The target is a GCN5-like N-acetyltransferase from bacteria, and the sequence used here may be a single domain of it. Enzymes of this family move an acetyl group from acetyl-coenzyme A onto an amine. Every structure and every binding outcome below is computed, and however plausible they look, none has been measured.

Target sequence: MVIEASGKVIGTVGYYWEHCGSNWLEAGIIIYDPDYWNGGYGTEALTLWVDYLFSSLPLARVGITTWSGNKRMMKAAEKIGMQLEGRMRKCRIVNGAYYDSIRMGVLREEWEKRTSDK

The site has two parts. One is a run of β-strand from K8 to W17, backed by I29 and I31 on a neighboring strand. The other is a helical face carrying Y41, E44, A45, L48, W49 and Y52. The loop residues A5, S6, G7, Y36 and G39 fill in the edges. It is a largely greasy surface, with backbone polar groups available along the strand and one prominent acid, E44, on the helix.

The binder is a nanobody, a single antibody domain that reads its target mainly through three loops, CDR1 to CDR3. Residues are numbered sequentially along each chain as shown, not by an antibody scheme.

Starting nanobody: QVQLVESVGGLVQPGDSLRLSCAASGPILIIIRMAWFRQVPGKEREFVSHILSSGRIKYADSVEGRFTISRDSAKRTVYLQMNTLAPEDTAAYYCAALGLVPGGKQFGGLEESWGQGTLVTVSS

The predicted pose of the binder on its target:
């Protein structure tokens, strides 16, 4: 008996090194399928990705970079305990309008405190 | 390849209970959500219930109070306890898992996988 499951890729997670020697990375998540934009899936996925990165790498922090029009990402980051660390005004043009570049992040000790306080 | 294996459904009488299970296997790093959907032939597939990795649960209005979702994370298995079954619950029930699947050194895919479905028939 063999059951074959078919999967649909609805998004990606990843990271890139801002500076590898300092163990400084920026994490990312993109959900391509609009059916998955609501319902908390993004927040859940981001939480698990950050947790995986902290558990897998000797990081002092995990950061994200987004833009001021991406309210879903900003809200998800806030919900998991990230702080606004930078807002570079009018760095991005999206559909003919200017938006800001947004940096948010969380420290390892902050992440560990959130899980222990729950 | 991620695989979802659902338990066998059944033919039951109105008012009966039935428990479905679904186990995920394959290259999933992290399960974000497991869910149940159902489909009556000729109609669109509808949401029944899900459980998120955080433990948060949601039910469709039509089943809330009668159905209970639960999971065994160690076995990568989700369950659906269906109580007080009625003829309108007759459908093919599908398990779905949203998971993080390996894609490369520094990234992974968010992938939703589906079981093949199991038939639950509540006689009228």
């Amino acid at each position: 008996m063999v059951i074959e499951a078919s999967g649909k890729v609805i998004g990606t997670v990843g990271y890139y090194w801002e500076h590898c020697g300092s163990n400084w990375l920026e994490a990312g998540i993109i959900i391509y399928d609009p059916d998955y934009w609501n319902g908390g899936y993004g927040t859940e996925a981001l939480t698990l990705w950050v947790d995986y990165l902290f558990s897998s790498l000797p990081l002092a922090r995990v950061g994200i970079t987004t833009w001021s029009g991406n309210k879903r990402m900003m809200k998800a980051a806030e919900k998991i305990g990230m702080q606004l660390e930078g807002r570079m005004r009018k760095c991005r043009i999206v559909n003919g309008a200017y938006y800001d570049s947004i940096r948010m992040g969380v420290l390892r000790e902050e992440w560990e405190k959130r899980t222990s306080d729950k | 390849q991620v695989q979802l294996v659902e338990s066998v459904g059944g033919l039951v009488q109105p008012g009966d209970s039935l428990r479905l299970s679904c186990a995920a296997s394959g290259p999933i790093l992290i399960i974000i959500r497991m869910a149940w959907f159902r489909q009556v032939p000729g109609k669109e597939r509808e949401f029944v219930s899900h459980i998120l990795s955080s433990g948060r649960i949601k039910y469709a209005d039509s089943v809330e109070g009668r159905f209970t979702i639960s999971r065994d994370s160690a076995k990568r298995t989700v369950y659906l306890q269906m109580n007080t079954l009625a003829p309108e619950d007759t459908a093919a029930y599908y398990c779905a898992a949203l998971g993080l699947v390996p894609g490369g050194k520094q990234f992974g895919g968010l992938e939703e996988s589906w079981g093949q479905g199991t038939l639950v028939t509540v006689s009228s």

In the starting model, the binder's CDR3 lies along the target strand and pairs with it backbone to backbone: Q106 with Y15, G108 with V13, L110 with I10 and G11, and E112 with K8. The L110 side chain also packs among I10, G11, T12, V13, I29 and A45. CDR1 and CDR2 cover the helix, where I30 and I32 meet L48, L52 sits on Y41 and E44, and S53 and S54 hydrogen-bond to E44. Each trial starts from the best design so far, which I'll call the incumbent.

The first trial is Q106→M, in CDR3. In simulations of the complex with the target, the Q106→M variant binds far less favorably than the incumbent, so the starting design stays. Q106 pairs with Y15 through its backbone and adds a second hydrogen bond from its side chain to the backbone of Y15. M106 keeps the backbone pairing and spreads over Y15, Y16 and W17, but its side chain cannot replace the lost hydrogen bond. The likely reading is that extra greasy contact doesn't pay for that polar one.

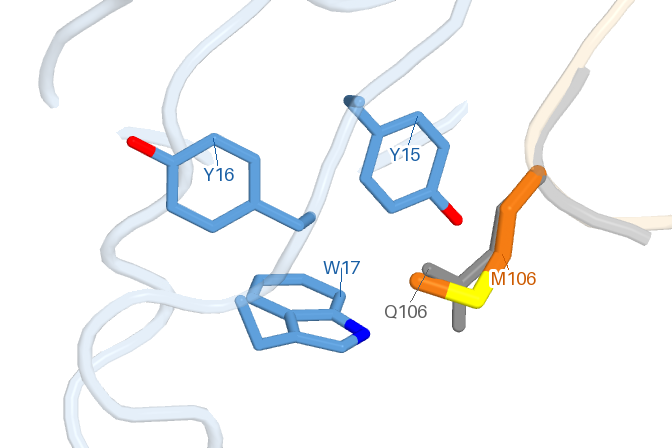
Close-up of Q106→M, with the old side chain in gray, the new one in orange and target residues Y15, Y16 and W17 in blue. These views use one predicted model apiece and draw its polar contacts as dashes; the text goes by what most predictions agree on, which may be fewer bonds.

Next comes L110→I, in the middle of the CDR3 stretch that pairs with the strand. The variant's affinity for the target is estimated to be higher than that of the incumbent, and it becomes the new incumbent. I110 keeps the backbone pairing with I10 and G11 and the packing on I10, G11, T12, V13 and I29, while contact with A45 drops away. Leucine and isoleucine are equally large and equally greasy, so the difference is presumably one of shape. The contact list itself shows no gain that would explain it.

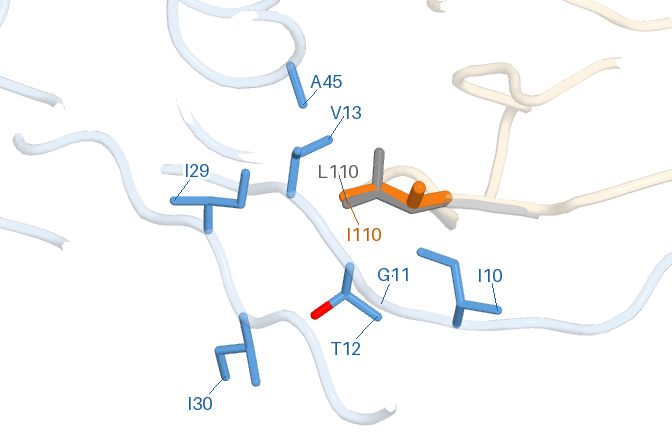
Close-up of L110→I among target residues I10, G11, T12, V13, I29, I30 and A45.

The third trial combines I32→L in CDR1 with L100→F and F107→L in CDR3. This triple variant is built from the incumbent and, toward the target, is predicted to be the weaker binder, so it is dropped. L32 touches the same E44, A45 and L48 as I32 did. F100 reaches well beyond the V13 contact of L100, adding A45, L48 and W49. L107, like F107, only grazes V13 and G14. On paper the contacts improve, so they don't explain the loss, and the three mutations can't be told apart.

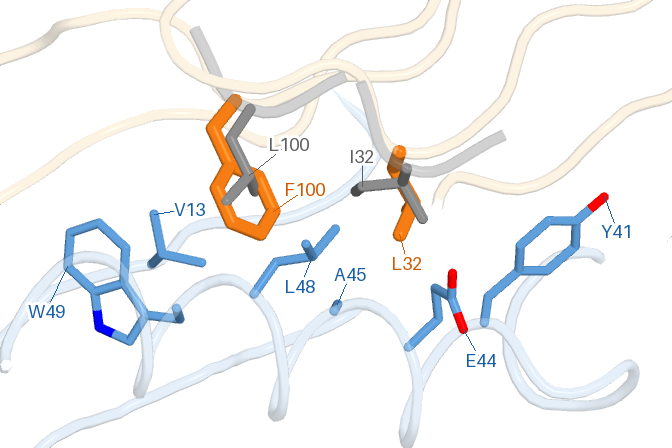
Close-up of I32→L and L100→F, with target residues V13, Y41, E44, A45, L48 and W49.

Now I110→A, which trims the side chain at the position changed in the second trial. I'd call I110→A a clear loser for binding the target, as far as the modelling can tell, and the incumbent stands. I110 fills a greasy patch formed by I10, G11, T12, V13 and I29. With alanine there, the model no longer settles on a trustworthy placement of the binder, so no new contacts can be read. Alanine is much smaller, and the probable cause is that it leaves that patch poorly filled.

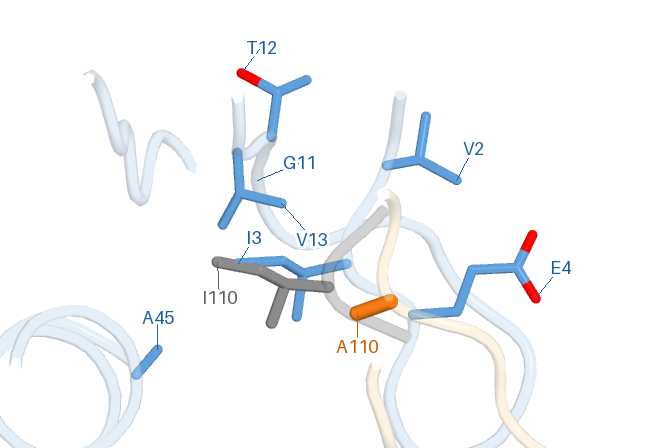
Close-up of I110→A, with target residues V2, I3, E4, G11, T12, V13 and A45.

Consider L100→R, F107→L and I110→L together, all in CDR3. Relative to the incumbent, the predicted affinity of this binder for the target is sharply lowered, and the variant is set aside. In the incumbent, L100 packs on V13, F107 brushes V13 and G14, and I110 fills its greasy patch. The variant's placement is too uncertain to give contacts. A positive charge beside V13 is a reasonable suspect, and I110→L undoes the change that helped in the second trial, but the trial doesn't divide the blame.

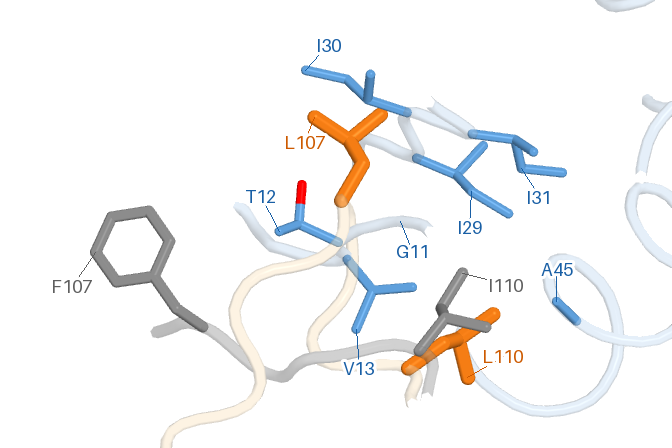
Close-up of I110→L and F107→L, the variant laid onto the earlier design's pose, with target residues G11, T12, V13, I29, I30, I31 and A45.

F107→T changes that CDR3 position alone. In its presence, predicted binding to the target appears essentially unaffected, and the incumbent is kept. F107 makes only glancing contact with V13 and G14, and so does T107. Elsewhere, the backbone of the binder's V2 picks up a hydrogen bond to S6, with no visible benefit. Swapping a large aromatic ring for a small polar side chain probably matters little because the residue leans so lightly on the target.

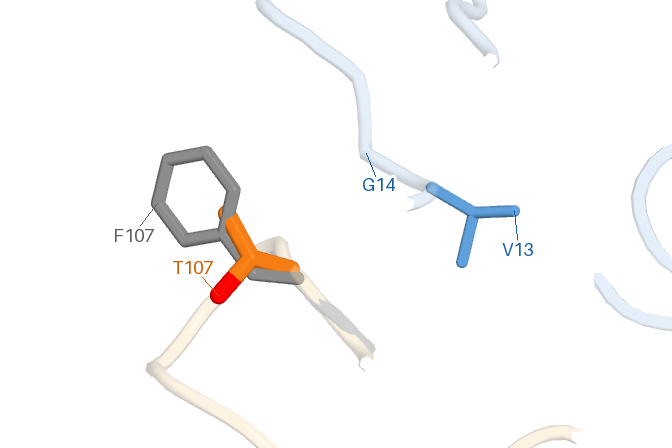
Close-up of F107→T beside target residues V13 and G14.

The same position is then given a tyrosine, F107→Y. In simulations of the complex with the target, this variant binds about as favorably as the incumbent, which therefore stays. Y107 grazes V13 and G14 just as F107 does. The mutation keeps the ring and adds a hydroxyl, and that hydroxyl finds no partner on the target, which fits the flat result.

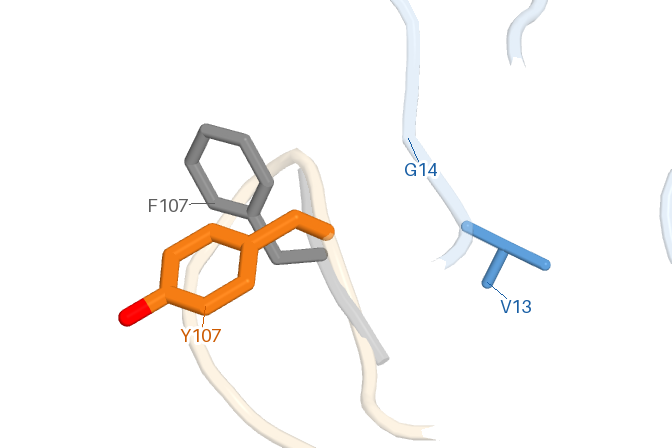
Close-up of F107→Y beside target residues V13 and G14.

The next variant carries L52→N in CDR2 with L100→F and I110→G in CDR3. Its affinity for the target is estimated to be far lower than that of the incumbent, and it goes no further. L52 packs on Y41 and E44, L100 on V13, and I110 on its greasy patch. No dependable placement emerges for the variant, so its contacts are unknown. Glycine at 110 removes even more than alanine did, and asparagine puts a polar group where L52 was greasy. Either could be responsible.

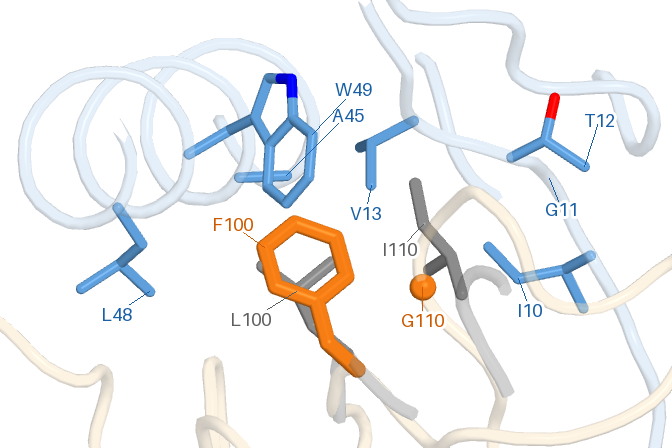
Close-up of I110→G and L100→F, the variant laid onto the earlier design's pose, with target residues I10, G11, T12, V13, A45, L48 and W49.

L52→G tests the CDR2 position by itself. The variant is built from the incumbent and, toward the target, is predicted to be much the weaker binder, so the incumbent holds. L52 rests on Y41 and the carbon chain of E44. Glycine has no side chain to put there, and the model again fails to place the binder with any certainty. The simplest inference is that this corner of the helix needs a side chain of some size against it.

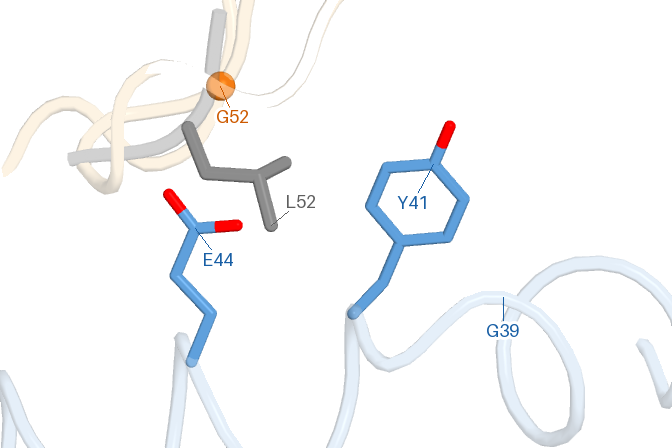
Close-up of L52→G, with target residues G39, Y41 and E44.

The following trial joins I30→L in CDR1, R56→K in CDR2 and G109→V in CDR3. I'd call the combination a winner for binding the target, on the computed evidence, and it becomes the new incumbent. L30 keeps the contact with L48 and adds Y52. V109 packs on V9, where G109 only skimmed G11 and T12. K56, though still positively charged, has no steady contact, so the salt bridge between R56 and E44 is gone. Around them, the backbone of V2 hydrogen-bonds to S6, and E112 now packs on I10. Added greasy contact may outweigh the lost salt bridge, but no single mutation can claim the credit.

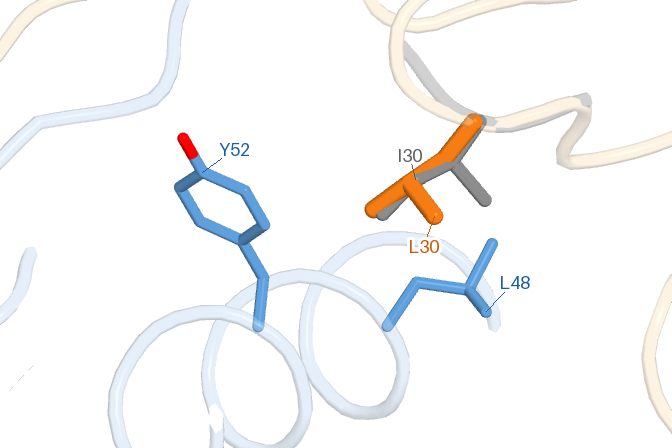
Close-up of I30→L, with target residues L48 and Y52.

Consider R33→M in CDR1 with F107→Y and I110→Y in CDR3. Relative to the incumbent, the affinity of this binder for the target is predicted to be much lowered, and the variant is discarded. M33 still packs on Y41 and adds W37, and Y107 now packs on T12. Y110 keeps the backbone pairing with I10 and G11, and its side chain gains a hydrogen bond to the backbone of A45, but it loses packing on I10 and T12. A ring that large may fit the patch poorly. F107→Y was neutral alone in an earlier background, which makes it the less likely culprit, though R33→M remains untested by itself.

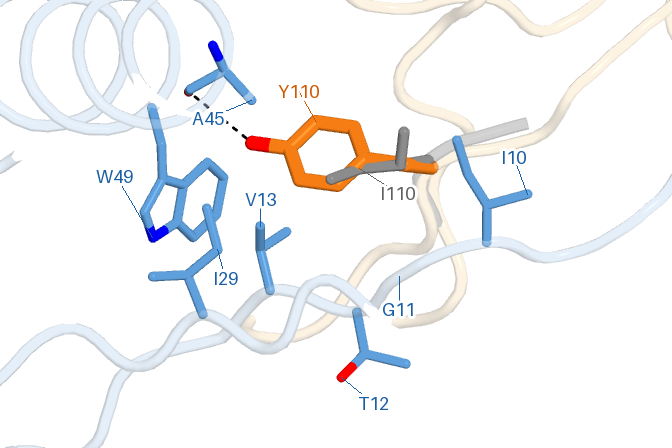
Close-up of I110→Y, with target residues I10, G11, T12, V13, I29, A45 and W49.

E111→L replaces a charged CDR3 residue with a greasy one. In its presence, predicted binding to the target appears about the same, and the incumbent remains. E111 hydrogen-bonds to S6 and packs on S6 and G7. L111 gives up the hydrogen bond and packs on G7, K8 and V9 instead. Farther off, H50 loses its hydrogen bond to Y41, and S53 loses its backbone hydrogen bond to E44. A plausible reading is a trade of polar contacts for greasy ones that roughly balances.

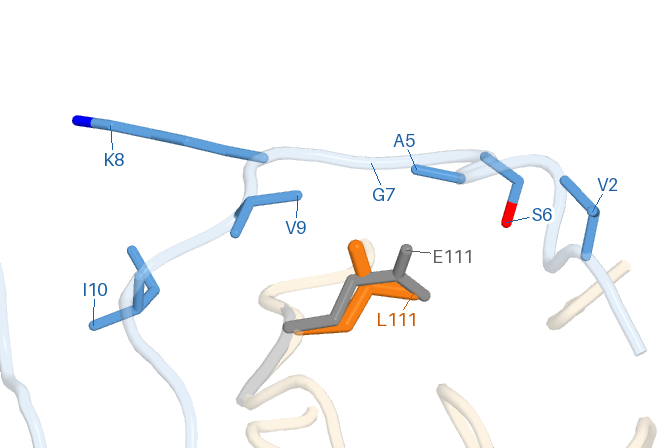
Close-up of E111→L, with target residues V2, A5, S6, G7, K8, V9 and I10.

Another triple follows: S53→V in CDR2 with G103→I and I110→L in CDR3. In simulations of the complex with the target, this variant binds far less favorably than the incumbent, which stays in place. S53 hydrogen-bonds to E44 through both backbone and side chain. V53 still packs on E44 and L48 but makes neither bond. I103 gains packing on I3, and L110 regains A45 while losing T12. Valine's inability to offer a side-chain hydrogen bond to E44 probably hurts, and leucine at 110 is again in a losing group, but their shares are unknown.

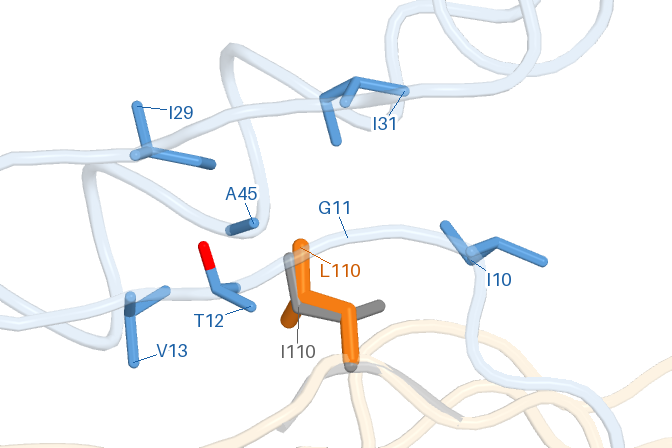
Close-up of I110→L, with target residues I10, G11, T12, V13, I29, I31 and A45.

S113→N sits at the far end of CDR3. The variant's affinity for the target is estimated to be close to that of the incumbent, so nothing changes hands. S113 barely meets S6 and G7, whereas the side chain of N113 hydrogen-bonds to S6 and to the backbone of G7. Two new polar contacts bring no predicted gain, perhaps because the amide must give up water to make them.

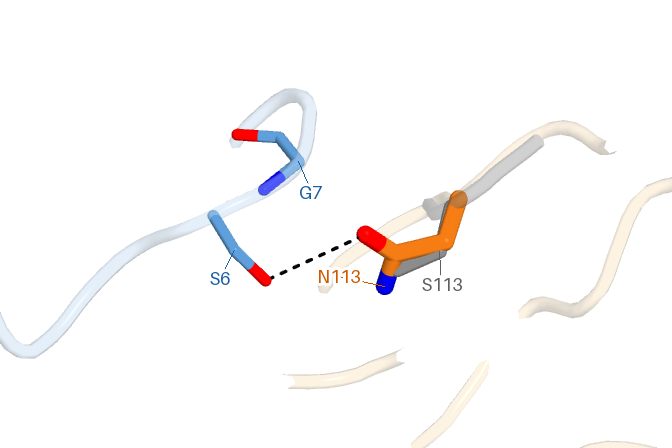
Close-up of S113→N, with target residues S6 and G7.

The last trial is L30→G, back in CDR1. The variant is built from the incumbent and, toward the target, is predicted to be the stronger binder, so it is carried forward. L30 packs on L48 and Y52, while G30 merely skims L48. H50 also loses its contacts with Y41, and S53 its packing on E44. In return, I32 reaches Y41, and L100 packs on L48 and W49. Perhaps the smaller residue lets these neighbors settle closer to the helix, but the contacts alone don't settle the matter.

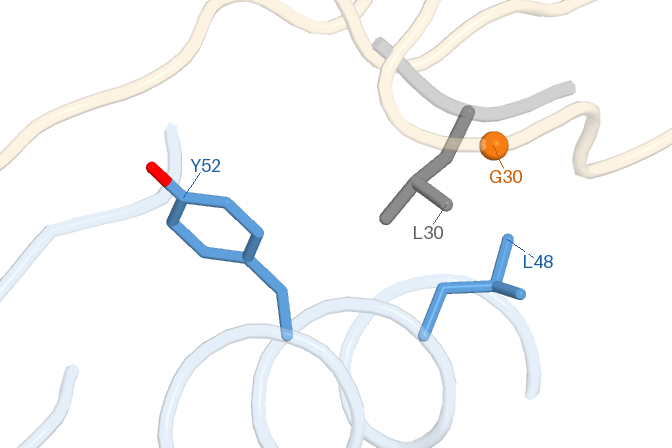
Close-up of L30→G, with target residues L48 and Y52.

That variant is the overall best. It differs from the starting design by I30→G, R56→K, G109→V and L110→I, and its predicted binding is far better than the start's, with a confidently modelled interface.

Final nanobody: QVQLVESVGGLVQPGDSLRLSCAASGPILGIIRMAWFRQVPGKEREFVSHILSSGKIKYADSVEGRFTISRDSAKRTVYLQMNTLAPEDTAAYYCAALGLVPGGKQFGVIEESWGQGTLVTVSS

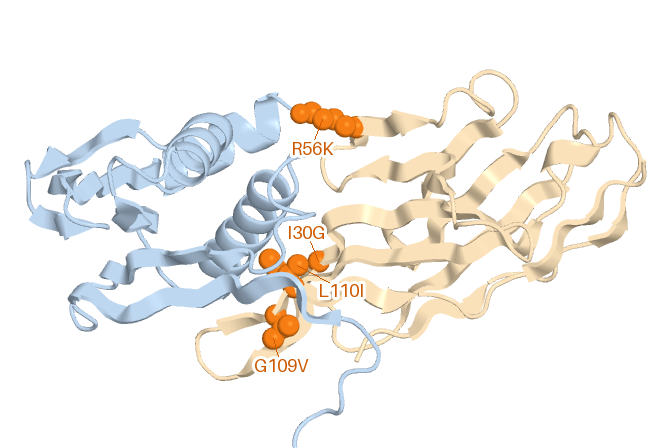
The whole final complex, with the target in pale blue, the binder in pale orange and the side chains that differ from the start as orange spheres.

What the predictions favor is a CDR3 that pairs with the target strand and a pair of loops that cover the helix. Position 110 is the most exacting. It wants a mid-sized greasy side chain, and isoleucine is preferred to leucine in the one direct comparison. Alanine alone is badly predicted, and glycine and tyrosine appear only in losing combinations. Position 106 wants glutamine, whose side chain reaches the backbone of Y15; methionine's extra packing is no substitute.

On the helix, position 52 needs a greasy side chain against Y41 and E44, and glycine there is a mistake by these predictions. Serines at 53 and 54 hydrogen-bond to E44 in the final model and look worth keeping, though S53→V was only tried in company and S54 was never changed. Leucine at 100 ends up against V13, L48 and W49. Arginine and phenylalanine there appear only in losing groups, so the case against them is suggestive, with the charge the more obvious worry.

Position 30 is a caution against counting contacts: glycine beats leucine there while touching less. Valine at 109 and lysine at 56 arrived together in a winning group, so their separate worth is unknown, but the R56 salt bridge with E44 is evidently not indispensable. Positions 107, 111 and 113 tolerate the single changes tried, which makes them reasonable places to adjust other properties. The things to avoid are emptying the greasy patch at 110, stripping the side chain at 52, and giving up the side-chain hydrogen bond at 106 for more grease.